Q: A tryptophan sits among the strands of a site on a DUF4160 domain-containing protein from Eubacteriales. How does the starting nanobody meet this surface?

The target: MPQIFKFGGYIIFFWSNENKPTEPIHIHIAKHDPRANSTKVWITKKGKTLVCNNNSQIPSKDLRKLLVFIEANSKEIMEKWYEYFGEITYYC

The nanobody binder: QLQLVESGGGLVQAGGSLRLSCTASGSTGNMGWFRQGPGKEREFVAYIITDIDLSYYADSVKGRFTISRDNAKNTLYLQMNSLKSEDTAVYYCAAFSRSYPDLLVWGKGTRVTVSS

A: Binder F96 lies against that tryptophan, target W42. Binder Y47 and Y56 hydrogen-bond to the backbone of the target strand spanning T49 to V51, and binder D102 forms a salt bridge with target K40. All structures and binding outcomes here are predictions, with no measurements behind them. Numbering is sequential along each chain and follows no antibody scheme. Each variant is compared with the parent sequence, the best design so far.

Q: What is your best estimate: do Y56M and L104W together strengthen, weaken or preserve binding?

A: They weaken it greatly, by this estimate. In the parent sequence, Y56 touches target T49 and L67, while L104 meets target Y91. Methionine lacks tyrosine's hydroxyl and tryptophan needs more room than leucine, but the variant cannot be placed reliably, so the cause is uncertain.

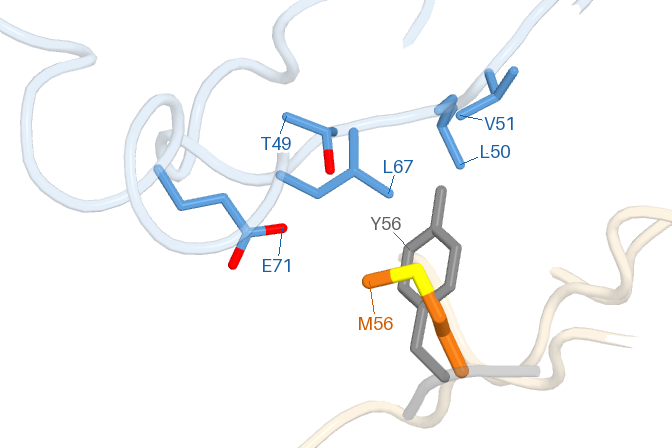
Binder Y56M, with the old side chain in gray, the new in orange, and target residues including T49, V51 and L67 in blue. Dashes in these pictures mark polar contacts in a single prediction; the description keeps to bonds found in a majority of the models.

Q: What's the binding verdict on N30V with F96W?

A: Unfavorable: much weaker predicted binding. Binder N30 hydrogen-bonds to the backbone of target V51, which a valine side chain cannot do. Tryptophan may also crowd the space F96 occupies beside target W42 and C52. No dependable complex emerges to separate these possibilities.

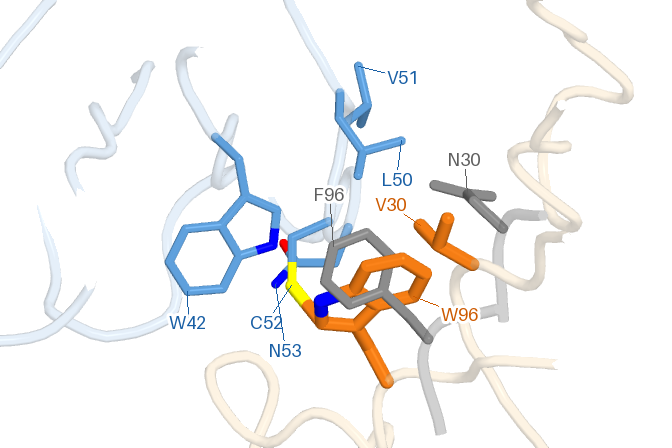
Binder F96W and N30V near target W42, V51 and C52.

Q: With I49V and D102E, would the binder hold onto the target more firmly?

A: Yes, more firmly, as modelled, and both enter the parent sequence. V49 keeps isoleucine's contact with target V51. E102 keeps the salt bridge to target K40, remains near the like-charged target E23, and now also reaches target C52. Binder Y56 gains a hydrogen bond to the target V51 backbone. Glutamate's extra length plausibly helps, though neither substitution is tested alone.

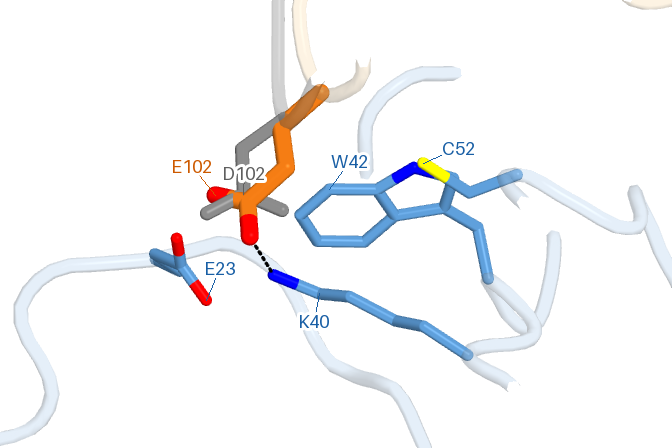
Binder D102E among target E23, K40, W42 and C52.

Q: What would you expect Y47M to do to binding, if anything?

A: Probably strengthen it, so it is carried forward. Methionine keeps tyrosine's contact with target L50 but gives up both the packing and the hydrogen bond at target V51. Meanwhile binder Y56 settles against target V51 and binder F96 against target L50 and V51, although binder W106 leaves target C92. A slimmer, flexible side chain may let its neighbours fit the strand more closely.

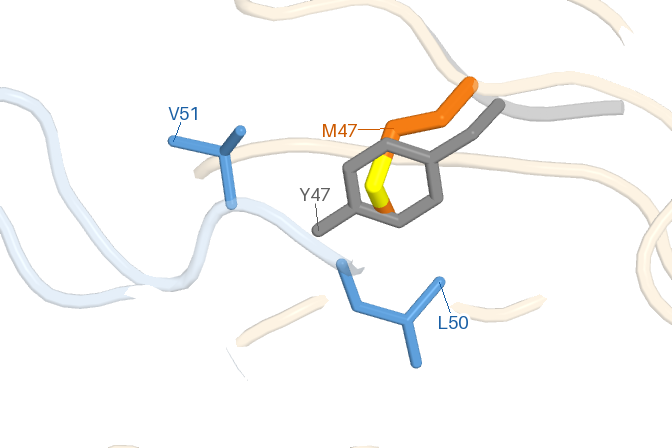
Binder Y47M beside target L50 and V51.

Q: Would you estimate that F96L with E102D strengthens, weakens or preserves binding?

A: Weakens it sharply, by this estimate, leaving no trustworthy arrangement. In the parent sequence, F96 spans target W42, L50, V51 and C52, while E102 pairs with target K40 and now hydrogen-bonds to target N53. Shortening both side chains may loosen this shared patch.

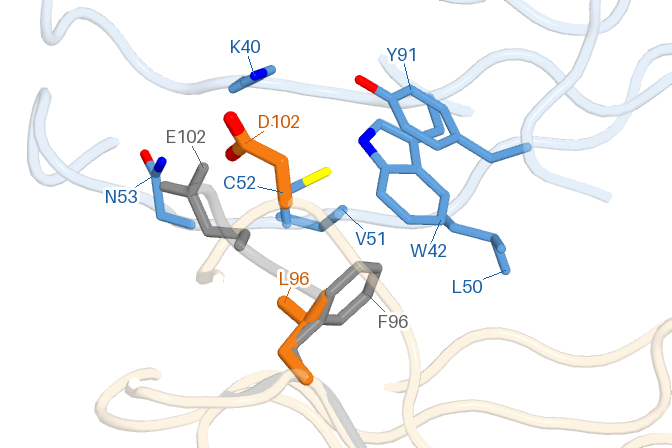
Binder E102D and F96L, overlaid on the parent's pose, near target K40, W42, C52 and N53.

Q: What's the verdict on I52Y plus S55R?

A: Unfavorable: far weaker computed binding. Binder I52 rests against S60 and L63 on a target helix, and the backbone of S55 hydrogen-bonds to target R64. Tyrosine may be too bulky there, and arginine could repel R64, but the variant's own contacts are unresolved.

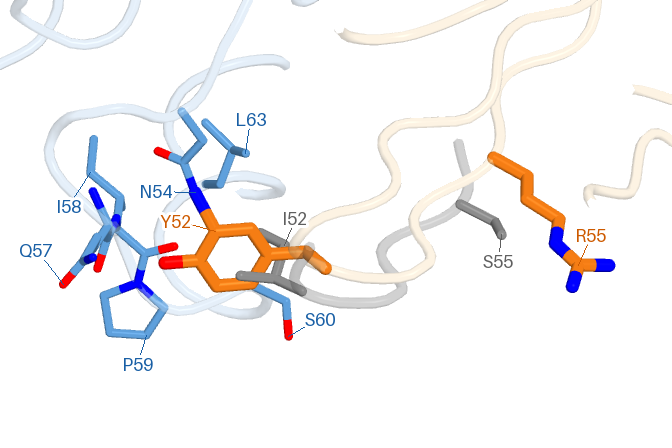
Binder I52Y and S55R near target N54, S60 and L63.

Q: Would F96V give the binder a firmer hold?

A: No, a looser one is predicted. Valine still touches target W42 and C52 but falls short of target L50 and V51. Elsewhere, binder N30 gains a hydrogen bond to the target C52 backbone, binder E41 pairs with target K45, and binder M47 meets target V51. In this sequence, those gains apparently do not make up for the missing ring.

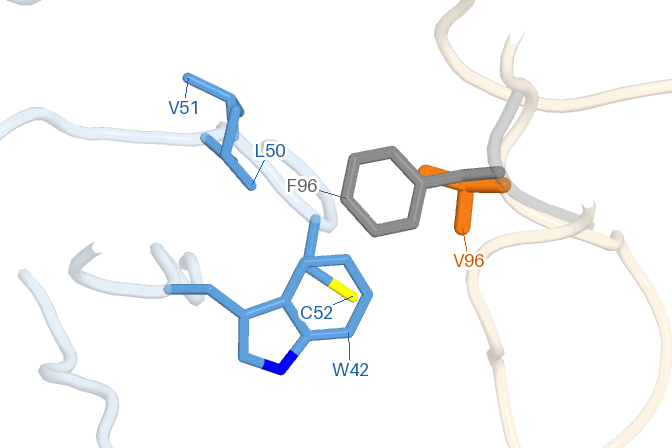
Binder F96V with target W42, L50, V51 and C52.

Q: What effect would you expect from I52L and Y56L?

A: Probably much weaker binding, with no clear docking position. Y56 hydrogen-bonds to the backbone of target T49 and V51, which leucine's side chain cannot do. I52L keeps the hydrophobic character but changes the branching against target S60 and L63. Either could contribute.

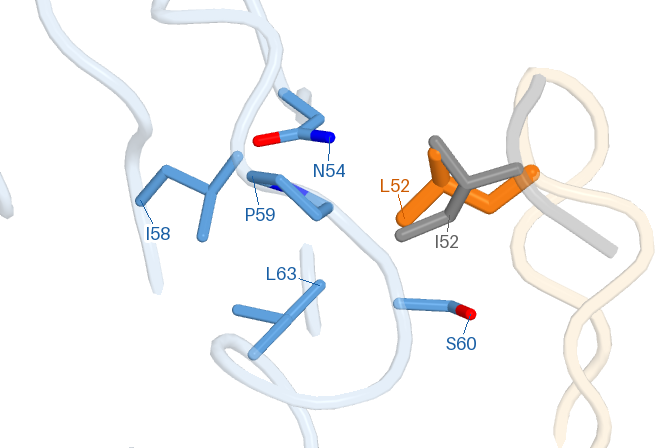
Binder I52L near target I58, P59, S60 and L63.

Q: Could you estimate whether D51I with E102G strengthens, weakens or preserves binding?

A: Weakens it severely, by this estimate. Binder D51 only grazes target N54, whereas E102 engages target K40, C52 and N53. Glycine removes that entire side chain and its charge, a plausible cause, but the bound geometry is uncertain and D51I may matter too.

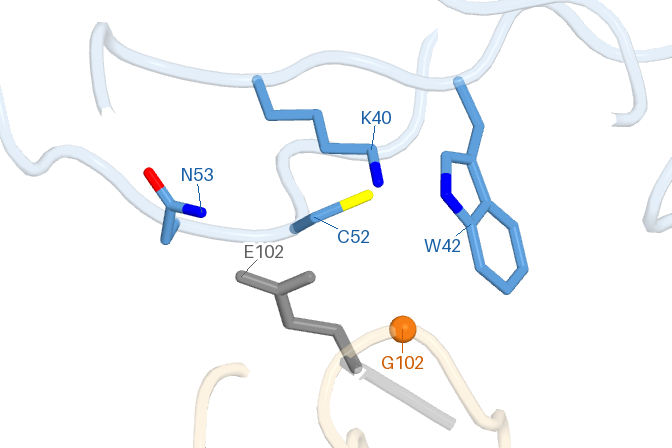
Binder E102G, overlaid on the parent's pose, with target K40, W42, C52 and N53.

Q: How does the binding verdict fall for L54Y with E102D?

A: Unfavorable: much weaker binding is predicted. L54 touches target L63 and R64, while tyrosine trades L63 for target S60. D102 retains the salt bridge to target K40 and gains a backbone hydrogen bond to target W42, but loses target C52 and N53 and lies near the negative target E23. Among other shifts, binder S55 loses its bond to target R64. New salt bridges from binder E41 and D59 to target K45 and K48 apparently cannot compensate.

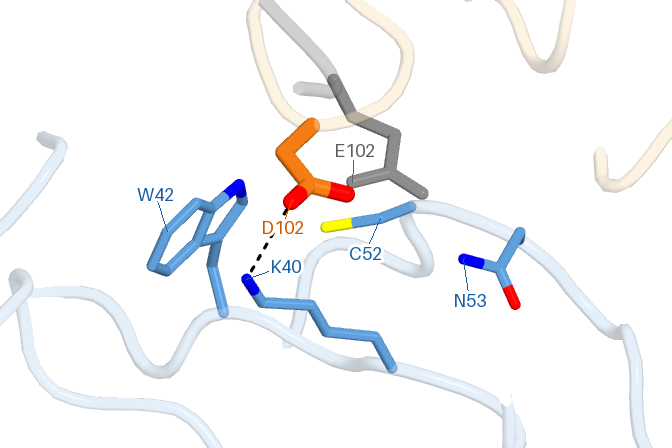
Binder E102D beside target K40, W42, C52 and N53.

Q: With Y56L alone, would the binder grip more firmly?

A: No, less firmly, as modelled. Leucine keeps the contact with target L67 but loses the packing and backbone hydrogen bonds at target T49 and V51, even as binder M47 picks up V51. This suggests that a hydrophobic side chain does only part of the job, and that tyrosine's reach and hydroxyl suit the strand.

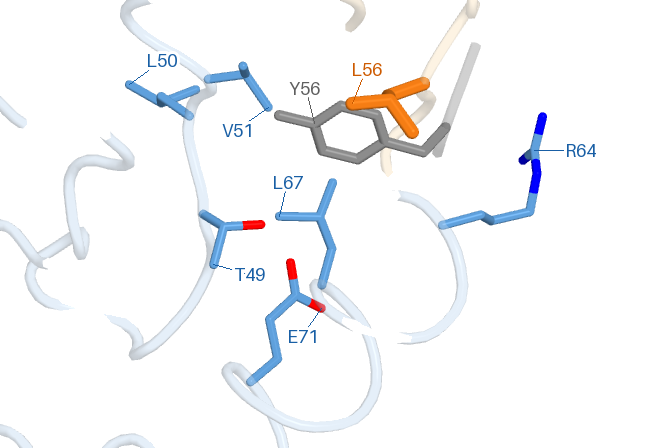
Binder Y56L among target T49, V51, R64 and L67.

Q: What do you expect M47V and D51S to do to binding strength?

A: Probably reduce it greatly. Short, branched valine may not reach target L50 as M47 does, and serine removes a charge at the edge of target N54. Without a reliable structure for the variant, neither can be singled out.

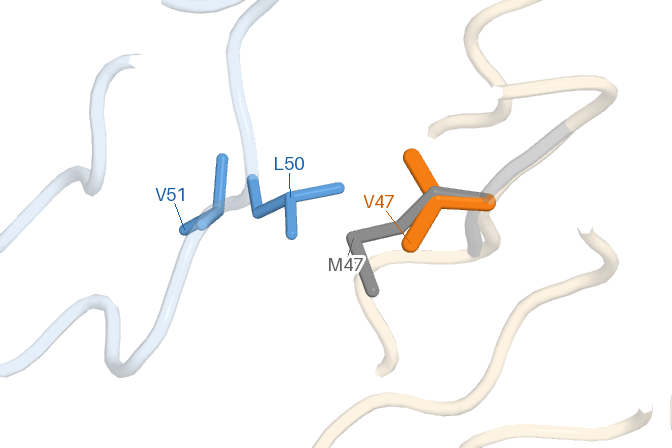
Binder M47V, overlaid on the parent's pose, beside target L50 and V51.

Q: By your estimate, does F96V with R98E strengthen, weaken or preserve binding?

A: Strengthens it, by this estimate, and both join the parent sequence. V96 touches target W42 and C52, and the bonds from binder N30 to target C52 and binder E41 to target K45 appear again. Binder R42 also meets target C92. Since F96V alone sets the same parent back, R98E makes the difference here. Direct contacts do not explain why, as neither R98 nor E98 steadily touches the target. A negative charge may better suit this lysine-rich site, or it may reshape the binder's loop.

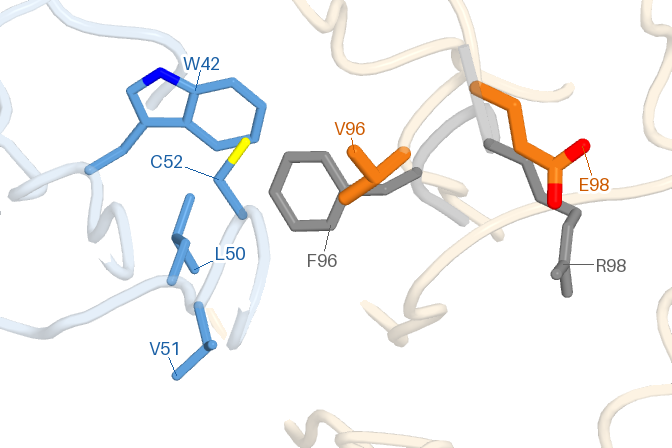
Binder F96V and R98E, shown with target W42, L50, V51 and C52.

Q: What's the binding verdict on I52L with V96K?

A: Unfavorable: far weaker predicted binding, and no settled placement. Lysine brings a positive charge to where V96 makes nonpolar contact with target W42 and C52, which is probably costly. I52L may also disturb the fit at target S60 and L63.

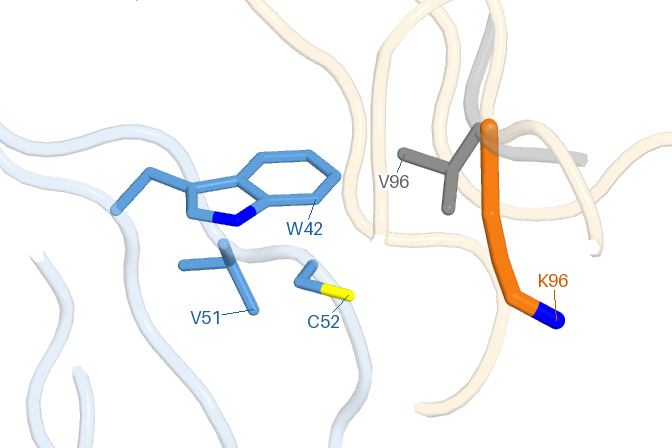
Binder V96K, overlaid on the parent's pose, near target W42, V51 and C52.

Q: Would V96F and L104Q make the binder hold on more firmly?

A: No, much less firmly in the prediction, and the binder shifts position. F96 touches target W42 but not C52. L104 lies against target W42 and Y91, with a backbone hydrogen bond to Y91, while glutamine keeps only the Y91 packing. Binder E98 and P101 find new contacts, but binder F34, R42 and E43 lose target L50, C92 and K46, respectively. The pair seems to unseat the wider interface.

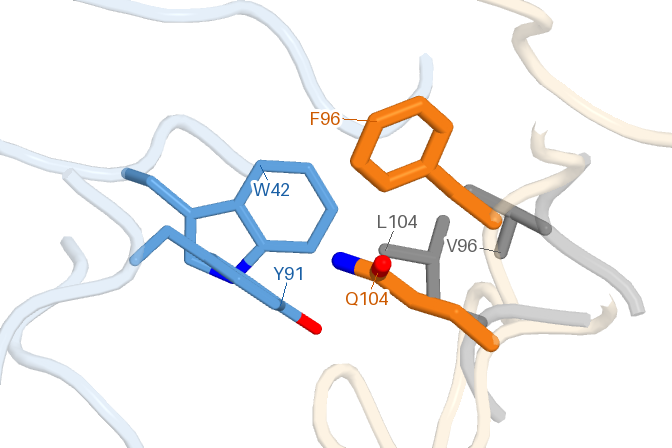
Binder L104Q and V96F near target W42 and Y91, with the old binder overlaid on the new pose.

Q: What, if anything, would you expect from E102M with L104Y?

A: Probably a large loss of binding. Methionine cannot replace E102's salt bridge to target K40, and tyrosine may overfill L104's place against target W42 and Y91. Both are inferences, since the variant's position is too uncertain to read.

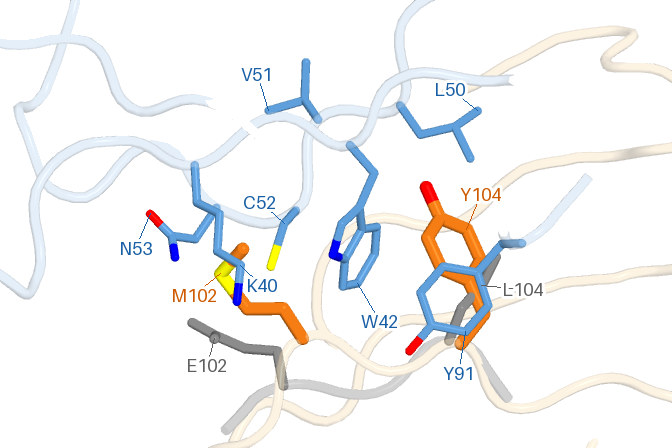
Binder E102M and L104Y, overlaid on the parent's pose, near target K40, W42, N53 and Y91.

Q: Which design comes out best overall?

A: The one carrying Y47M, I49V, F96V, R98E and D102E. It is predicted to bind far better than the starting nanobody, and its interface is modelled with confidence.

Its sequence: QLQLVESGGGLVQAGGSLRLSCTASGSTGNMGWFRQGPGKEREFVAMIVTDIDLSYYADSVKGRFTISRDNAKNTLYLQMNSLKSEDTAVYYCAAVSESYPELLVWGKGTRVTVSS

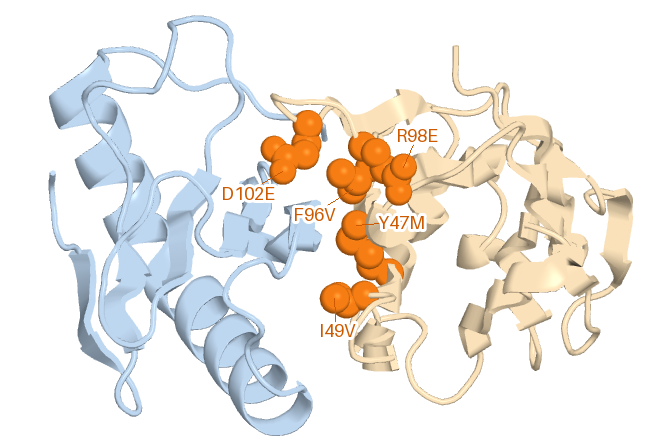
The whole final complex, with the target pale blue, the binder pale orange and the side chains that differ from the start as orange spheres.

Q: What does this target want from a binder?

A: The predictions favor covering the target strand from T49 to C52 with both hydrophobic contact and hydrogen bonds to its backbone. Binder Y56 supplies both and outperforms leucine, N30 adds hydrogen bonds, and methionine suits position 47 better than tyrosine. Binder I52 and L54 line the neighbouring target helix.

Around target W42, they favor a nonpolar side chain at binder 96, leucine at 104, and a glutamate at 102 long enough to pair with target K40 while reaching target C52 and N53. Context matters, as valine at 96 comes out ahead only alongside E98.

They disfavor losing the tyrosine at 56. Variants that shorten or neutralize E102, put a charge at 96, or replace I52, L54 or L104 also fare poorly, though each carries a second substitution, so those warnings are less certain.